Nanobody Substitutions Against a Cytotoxic Translational Repressor: Worked Problems

The target is the cytotoxic translational repressor of a bacterial toxin–antitoxin stability system.

Target sequence: MLTNRISENPLLLREGWKTLISFQAEIKKITDQLKKGNMNPGIGNKPIGRGITESRSYGGARVYWRIRGDQPEILGISGKDNQQKVINEILQHFGGK

Starting nanobody, the first baseline: EVQLQASGGGLVQAGGSLRLSCAASRSIFRGKPMGWYRQAPGKQRELVASILSDGEAAYPDSVKGRFAISRDNAENTVYLQMNSLKPEDTAVYYCNTVSFLGPKFWGQGTQVTVSS

The two are predicted to dock like this:
């Protein structure tokens, strides 16, 4: 049901990998809620453009996702420190489809 | 046909060391981030070391400086050197890919028990 496309882009893969090691449980909580169909899975959820949503955890992890074919797909993961870098790359890589 | 066989666990005194190894199939291993996870009784499985295909490693603060992950890409093998072991490191240790959605399949883990 839930897929991810992070590995399609080397920057998103590396930044997401760094973030994952620090925020494992919080990221899992957000992705589990997406799997259950909750479209507001974070404590904060905001559009970042082009149909993509940023969902934030209490500790500051962010998961970036969109709906394709009635299912969510994950496009990136970030913390606070690399947020803008990850957002910019997501919009550049996925936004022109 | 997926094989993620962790080995090298055992009983060790606090302050001691252990080296774990993991044989993986080429289809799982090649080009993928690999990692070691552990699960203590009553706890969720957690990632304690990860390594990219180019050898860059990362660790959570709880084990940084004590654990060292390495990989042998020719042999599709991942290792975990565990030093300065503490009773709270007692867990079953597993190897897998590092998946942002969590790995779907798990092989057998290896028990590490650290006594005082």

Residues are numbered sequentially along each chain. The structures and the outcomes here are all computed; no experiment has tested any of them.

1. Problem: V98 sits in the binder's CDR3, and the substitution is V98P. Keep or toss, binding-wise?
Solution: Toss; binding is predicted to worsen. In the baseline, V98 only grazes the target's W17 and L20. P98 settles more firmly against W17, and the binder's L47 also reaches that ring, but the binder's E56 and A58 both lose their packing on it. The likely reason is that the contact gained at 98 does not repay those lost in CDR2. The starting design remains the baseline.

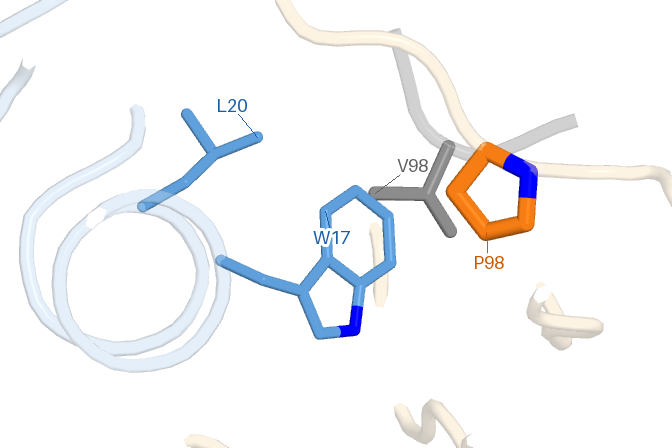
Close-up of V98P, with the old side chain in gray, the new one in orange, and the target's W17 and L20 in blue. Each close-up shows one of several predicted models, with close polar atoms joined by dashes; the discussion ignores those that don't recur across predictions.

2. Problem: I51 lies in CDR2 of the binder. Would you expect I51R to destabilise the binder–target complex?
Solution: Yes, the complex is likely destabilised. I51 touches the target's W17 only lightly, and R51 finds no lasting partner on the target at all. Next door, the binder's S50 loses its hydrogen bond to W17. A long, charged side chain probably fits poorly where a compact, greasy one was. I51 stays in the baseline.

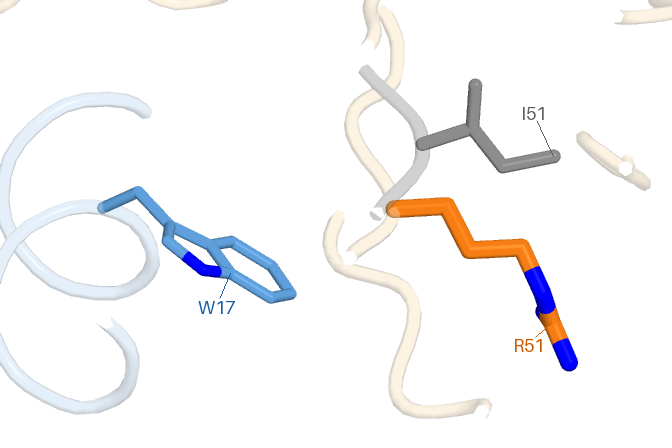
Close-up of I51R beside the target's W17.

3. Problem: D54 is an acidic residue in the binder's CDR2, and D54Y swaps it for a large aromatic one. After D54Y, how well does this binder bind?
Solution: Probably about as well as before. D54 forms a salt bridge with the target's R14, whereas Y54 makes only slight contact with that arginine. Losing a charge pair might be expected to hurt, but the binder's E56 still forms its own salt bridge with R14, which may cushion the loss. With no predicted gain, the baseline keeps D54.

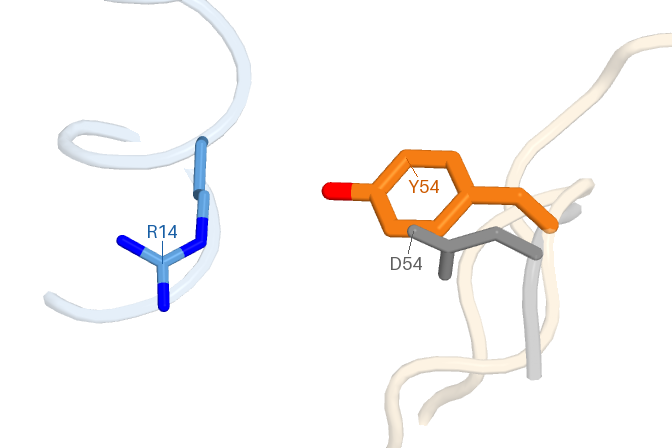
Close-up of D54Y beside the target's R14.

4. Problem: I51L replaces one greasy CDR2 side chain with another of the same size but a different shape. Is the I51L variant a stronger binder than the running best?
Solution: No, it is predicted to be weaker. L51 brushes the target's W17 just as lightly as I51 does, and the binder's V98 even gains packing on that tryptophan. The contacts therefore do not explain the drop. Since size and greasiness are matched, the shape of the side chain may be what matters. The baseline is unchanged.

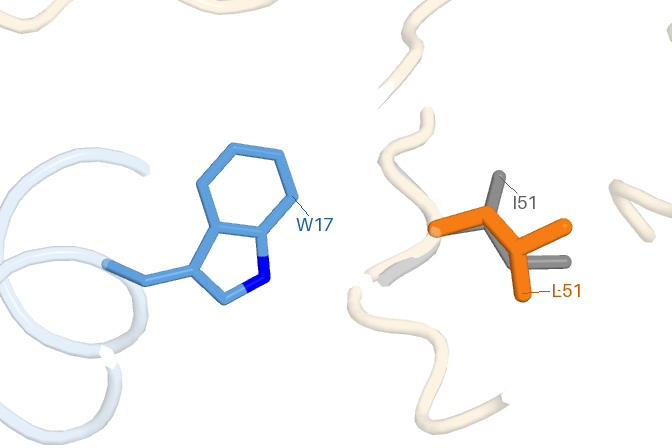
Close-up of I51L beside the target's W17.

5. Problem: At D54 in CDR2, D54T puts in a small, uncharged side chain. Keep or toss, binding-wise?
Solution: Either. Predicted binding is essentially unaffected. The salt bridge from D54 to the target's R14 disappears, and T54 has no steady contact to replace it. As with D54Y, the salt bridge between the binder's E56 and R14 remains, so the charge at 54 may be partly redundant. The baseline still carries D54.

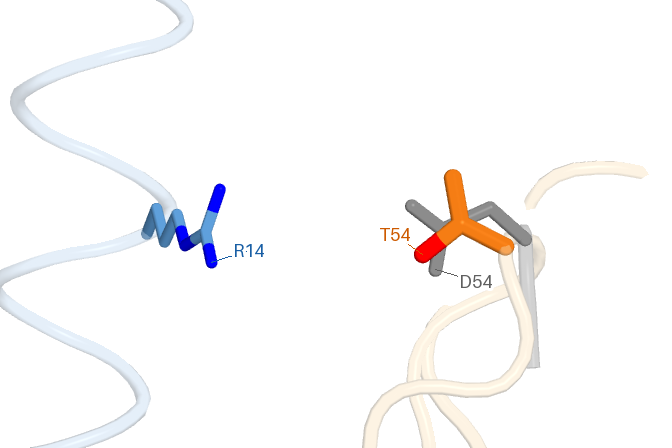
Close-up of D54T beside the target's R14.

6. Problem: L52 is a greasy residue in the binder's CDR2. Would you expect L52Y to destabilise the binder–target complex?
Solution: No, the complex is likely stabilised. L52 packs against the target's R14 and W17; Y52 keeps both and adds L13. Elsewhere in the binder, P33 and V98 now pack on W17 too. The larger, aromatic side chain probably covers more of this helical surface than leucine can. L52Y is carried forward, and the new baseline has Y52.

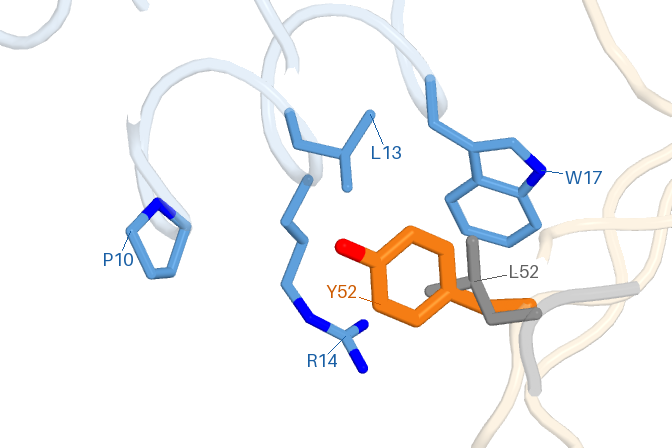
Close-up of L52Y beside the target's P10, L13, R14 and W17.

7. Problem: P33 belongs to the binder's CDR1. After P33V, made on the baseline with Y52, how well does this binder bind?
Solution: Probably much less well than before. V33 still packs on the target's W17, as P33 does, so the direct contact survives. What goes missing is the packing of the binder's V98 on the same tryptophan. That single loss seems too small to account for so large a predicted drop, and the contacts leave most of it unexplained. P33 is retained.

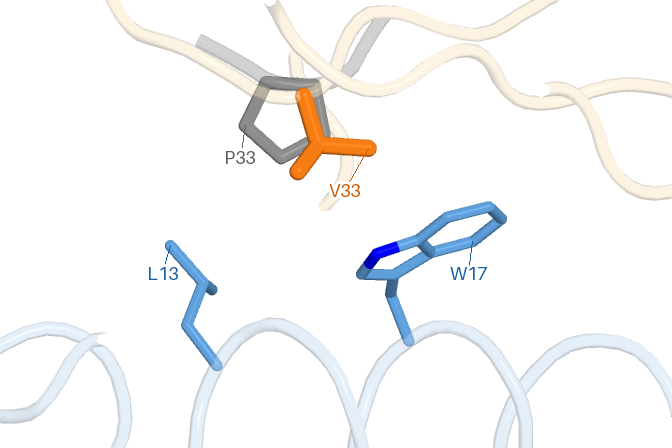
Close-up of P33V beside the target's L13 and W17.

8. Problem: F100 is a large aromatic residue in the binder's CDR3, and F100Q makes it polar. Is the F100Q variant a stronger binder than the running best?
Solution: No, the two are predicted to be equivalent. F100 packs on the target's I6, L13, G16, W17, L20 and I77, while Q100 holds on to only I6, G16 and I77. The binder's L101 trades contact with T3 for contact with I74. Much of the phenylalanine's broad contact apparently contributes little, perhaps because the shorter side chain keeps the part that counts. The baseline keeps F100.

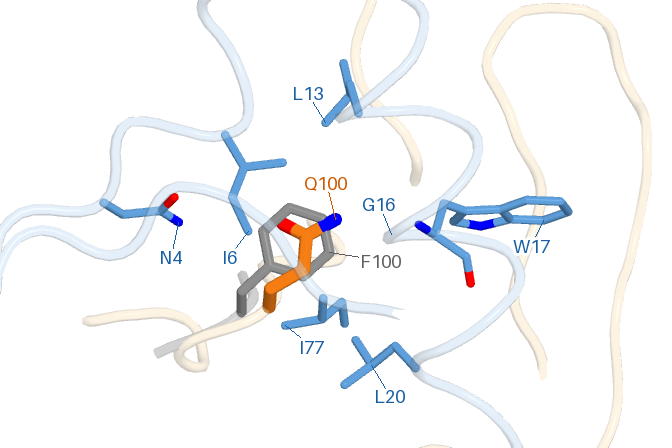
Close-up of F100Q beside the target's N4, I6, L13, G16, W17, L20 and I77.

9. Problem: V98L lengthens a greasy side chain in the binder's CDR3. Keep or toss, binding-wise?
Solution: Toss; binding is predicted to worsen. In this baseline V98 packs on the target's W17. L98 does the same and reaches L20 as well, but the binder's P33 gives up its own packing on W17. The extra bulk may come at the neighbour's expense, much as V98P gained contact at 98 and lost it elsewhere. V98 stays.

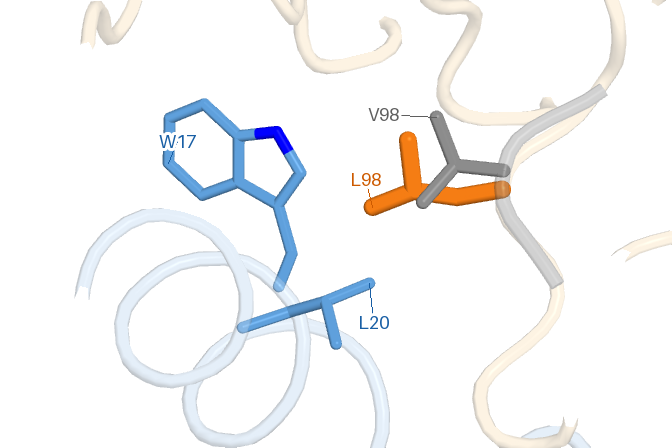
Close-up of V98L beside the target's W17 and L20.

10. Problem: Y52D puts a small acidic residue at position 52 of the binder's CDR2, replacing the tyrosine. Would you expect Y52D to destabilise the binder–target complex?
Solution: Yes, the complex is likely destabilised, and by a wide margin. D52 gains a salt bridge with the target's R14 and still touches W17, but it loses L13. Around it, the binder's S50 loses its hydrogen bond to W17 and V98 its packing there, though P33 picks up L13. A new charge pair probably cannot replace the broad aromatic surface of tyrosine. Y52 stays in the baseline.

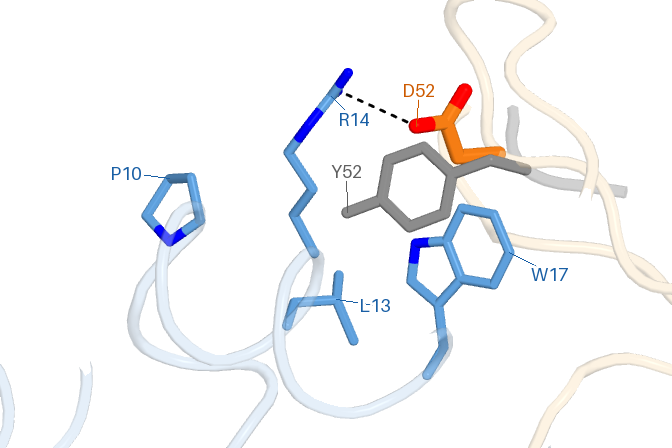
Close-up of Y52D beside the target's P10, L13, R14 and W17.

11. Problem: A57 is a small residue in the binder's CDR2. After A57P, how well does this binder bind?
Solution: Probably about as well as before. A57 makes only passing contact with the target's W17, and P57 does the same. With so little at stake on either side of the swap, a neutral prediction is unsurprising. The baseline keeps A57.

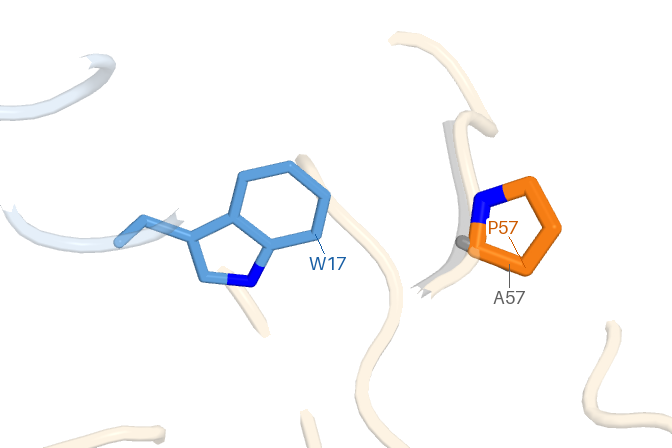
Close-up of A57P beside the target's W17.

12. Problem: F100P replaces the CDR3 phenylalanine with a smaller, nonpolar residue. Is the F100P variant a stronger binder than the running best?
Solution: No, it is predicted to be equivalent. P100 keeps packing on the target's I6 and I77 but gives up L13, G16, W17 and L20. The binder's L101 lets go of T3, while its S99 gains a hydrogen bond to the target's N4. As with F100Q, contact with I6 and I77 persists, which may be why the smaller residue is tolerated. F100 remains in the baseline.

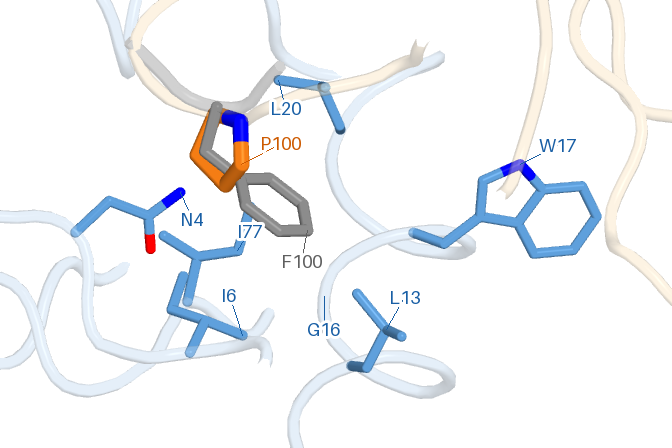
Close-up of F100P beside the target's N4, I6, L13, G16, W17, L20 and I77.

13. Problem: F100V puts a compact, greasy side chain at the same CDR3 position. Keep or toss, binding-wise?
Solution: Keep; binding is predicted to improve. V100 packs on the target's I6 and I77 and adds N4, while F100's contacts with L13, G16, W17 and L20 vanish. The binder's V98 also loses W17, and L101 loses T3. A small greasy side chain plausibly suits the pocket edge formed by I6 and I77, but the contact changes do not show why valine should outdo proline. F100V is carried forward, so the baseline now has Y52 and V100.

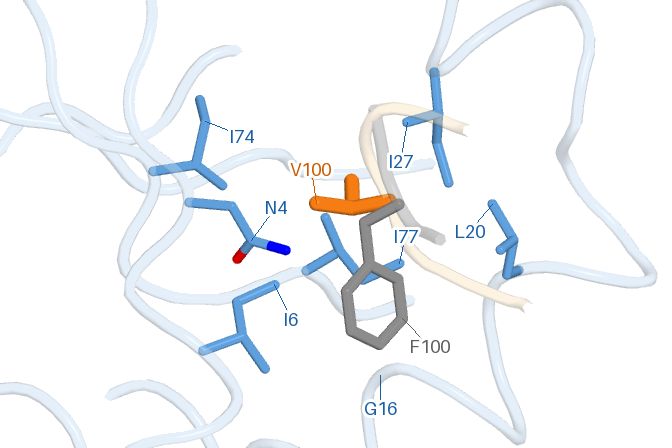
Close-up of F100V beside the target's N4, I6, G16, L20, I27, I74 and I77.

14. Problem: Y52T places a small polar residue at position 52 in CDR2, on the baseline with V100. Would you expect Y52T to destabilise the binder–target complex?
Solution: Yes, the complex is likely strongly destabilised. Y52 packs on the target's L13, R14 and W17; T52 keeps only W17. Threonine is probably too small to span the surface that tyrosine covers. The baseline keeps Y52.

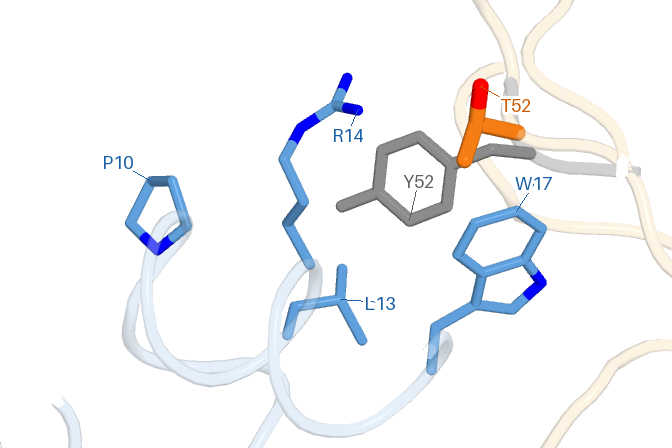
Close-up of Y52T beside the target's P10, L13, R14 and W17.

15. Problem: E56 is an acidic residue in the binder's CDR2, and E56W exchanges it for a bulky aromatic one. After E56W, how well does this binder bind?
Solution: Probably less well than before. E56 both forms a salt bridge with the target's R14 and packs on W17. W56 keeps the packing but cannot form the salt bridge. The lost charge pairing is the likeliest cause, even though the binder's D54 still pairs with R14. E56 is retained.

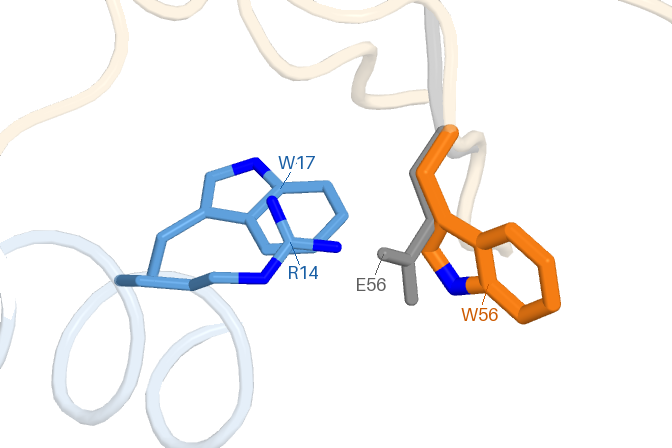
Close-up of E56W beside the target's R14 and W17.

16. Problem: I51H brings a polar ring to position 51 in the binder's CDR2. Is the I51H variant a stronger binder than the running best?
Solution: No, it is predicted to be far weaker. Both I51 and H51 make only faint contact with the target's W17, so the contacts do not explain the size of the drop. Histidine's polarity may suit this spot badly, but that is a guess. The baseline stands.

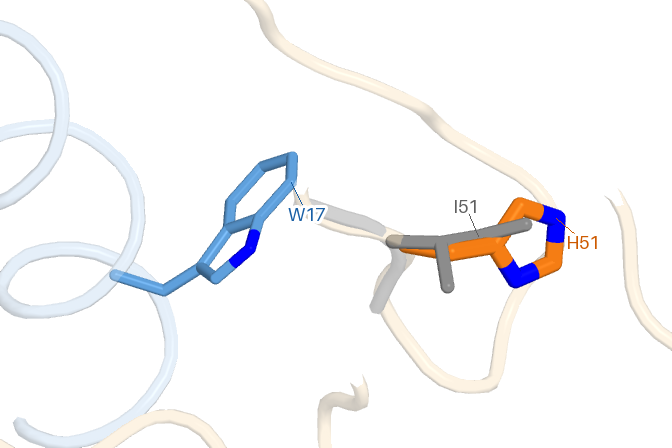
Close-up of I51H beside the target's W17.

The best design overall carries L52Y and F100V, and it is predicted to bind far better than the starting nanobody.

Final nanobody: EVQLQASGGGLVQAGGSLRLSCAASRSIFRGKPMGWYRQAPGKQRELVASIYSDGEAAYPDSVKGRFAISRDNAENTVYLQMNSLKPEDTAVYYCNTVSVLGPKFWGQGTQVTVSS

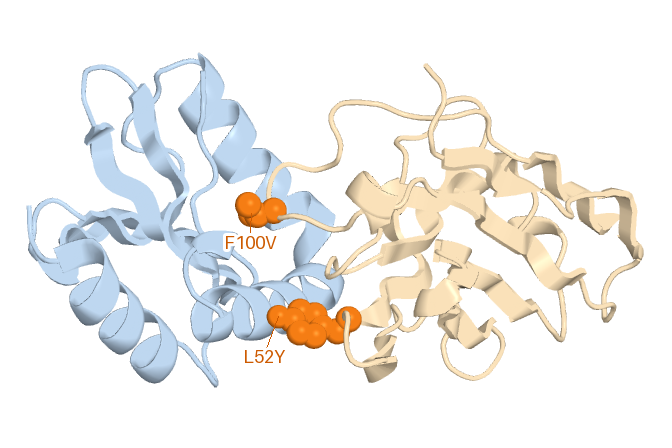
The whole final complex, with the target in pale blue, the binder in pale orange, and the side chains that differ from the start as orange spheres.

What does this target want from a binder? The predictions favor a CDR2 built around the target's W17 and R14. Position 52 wants a large aromatic side chain: tyrosine improves on leucine, while aspartate and threonine both fall far short of tyrosine. Position 56 favors glutamate, which pairs with R14 and packs on W17; tryptophan, the only alternative tried, does worse. The acid at 54 also pairs with R14 but looks dispensable, at least while E56 is present. Position 51 is best left as isoleucine, since arginine, leucine and histidine all lose ground, for reasons the contacts mostly do not show.

In CDR3, position 100 favors a compact, greasy valine against I6 and I77, though glutamine and proline merely match phenylalanine there. Position 98 favors valine over proline or leucine, and P33 in CDR1 should be kept, as valine there is predicted to be much worse. Position 57 tolerates proline. The binder's L47, S50, A58, P60 and L101 also contact the target in the final model, but no substitution tests them, so their worth remains open. Above all, the predictions advise against trading the aromatic residue at 52 for a small or charged one, and against judging a substitution by its own new contact while ignoring what its neighbours lose.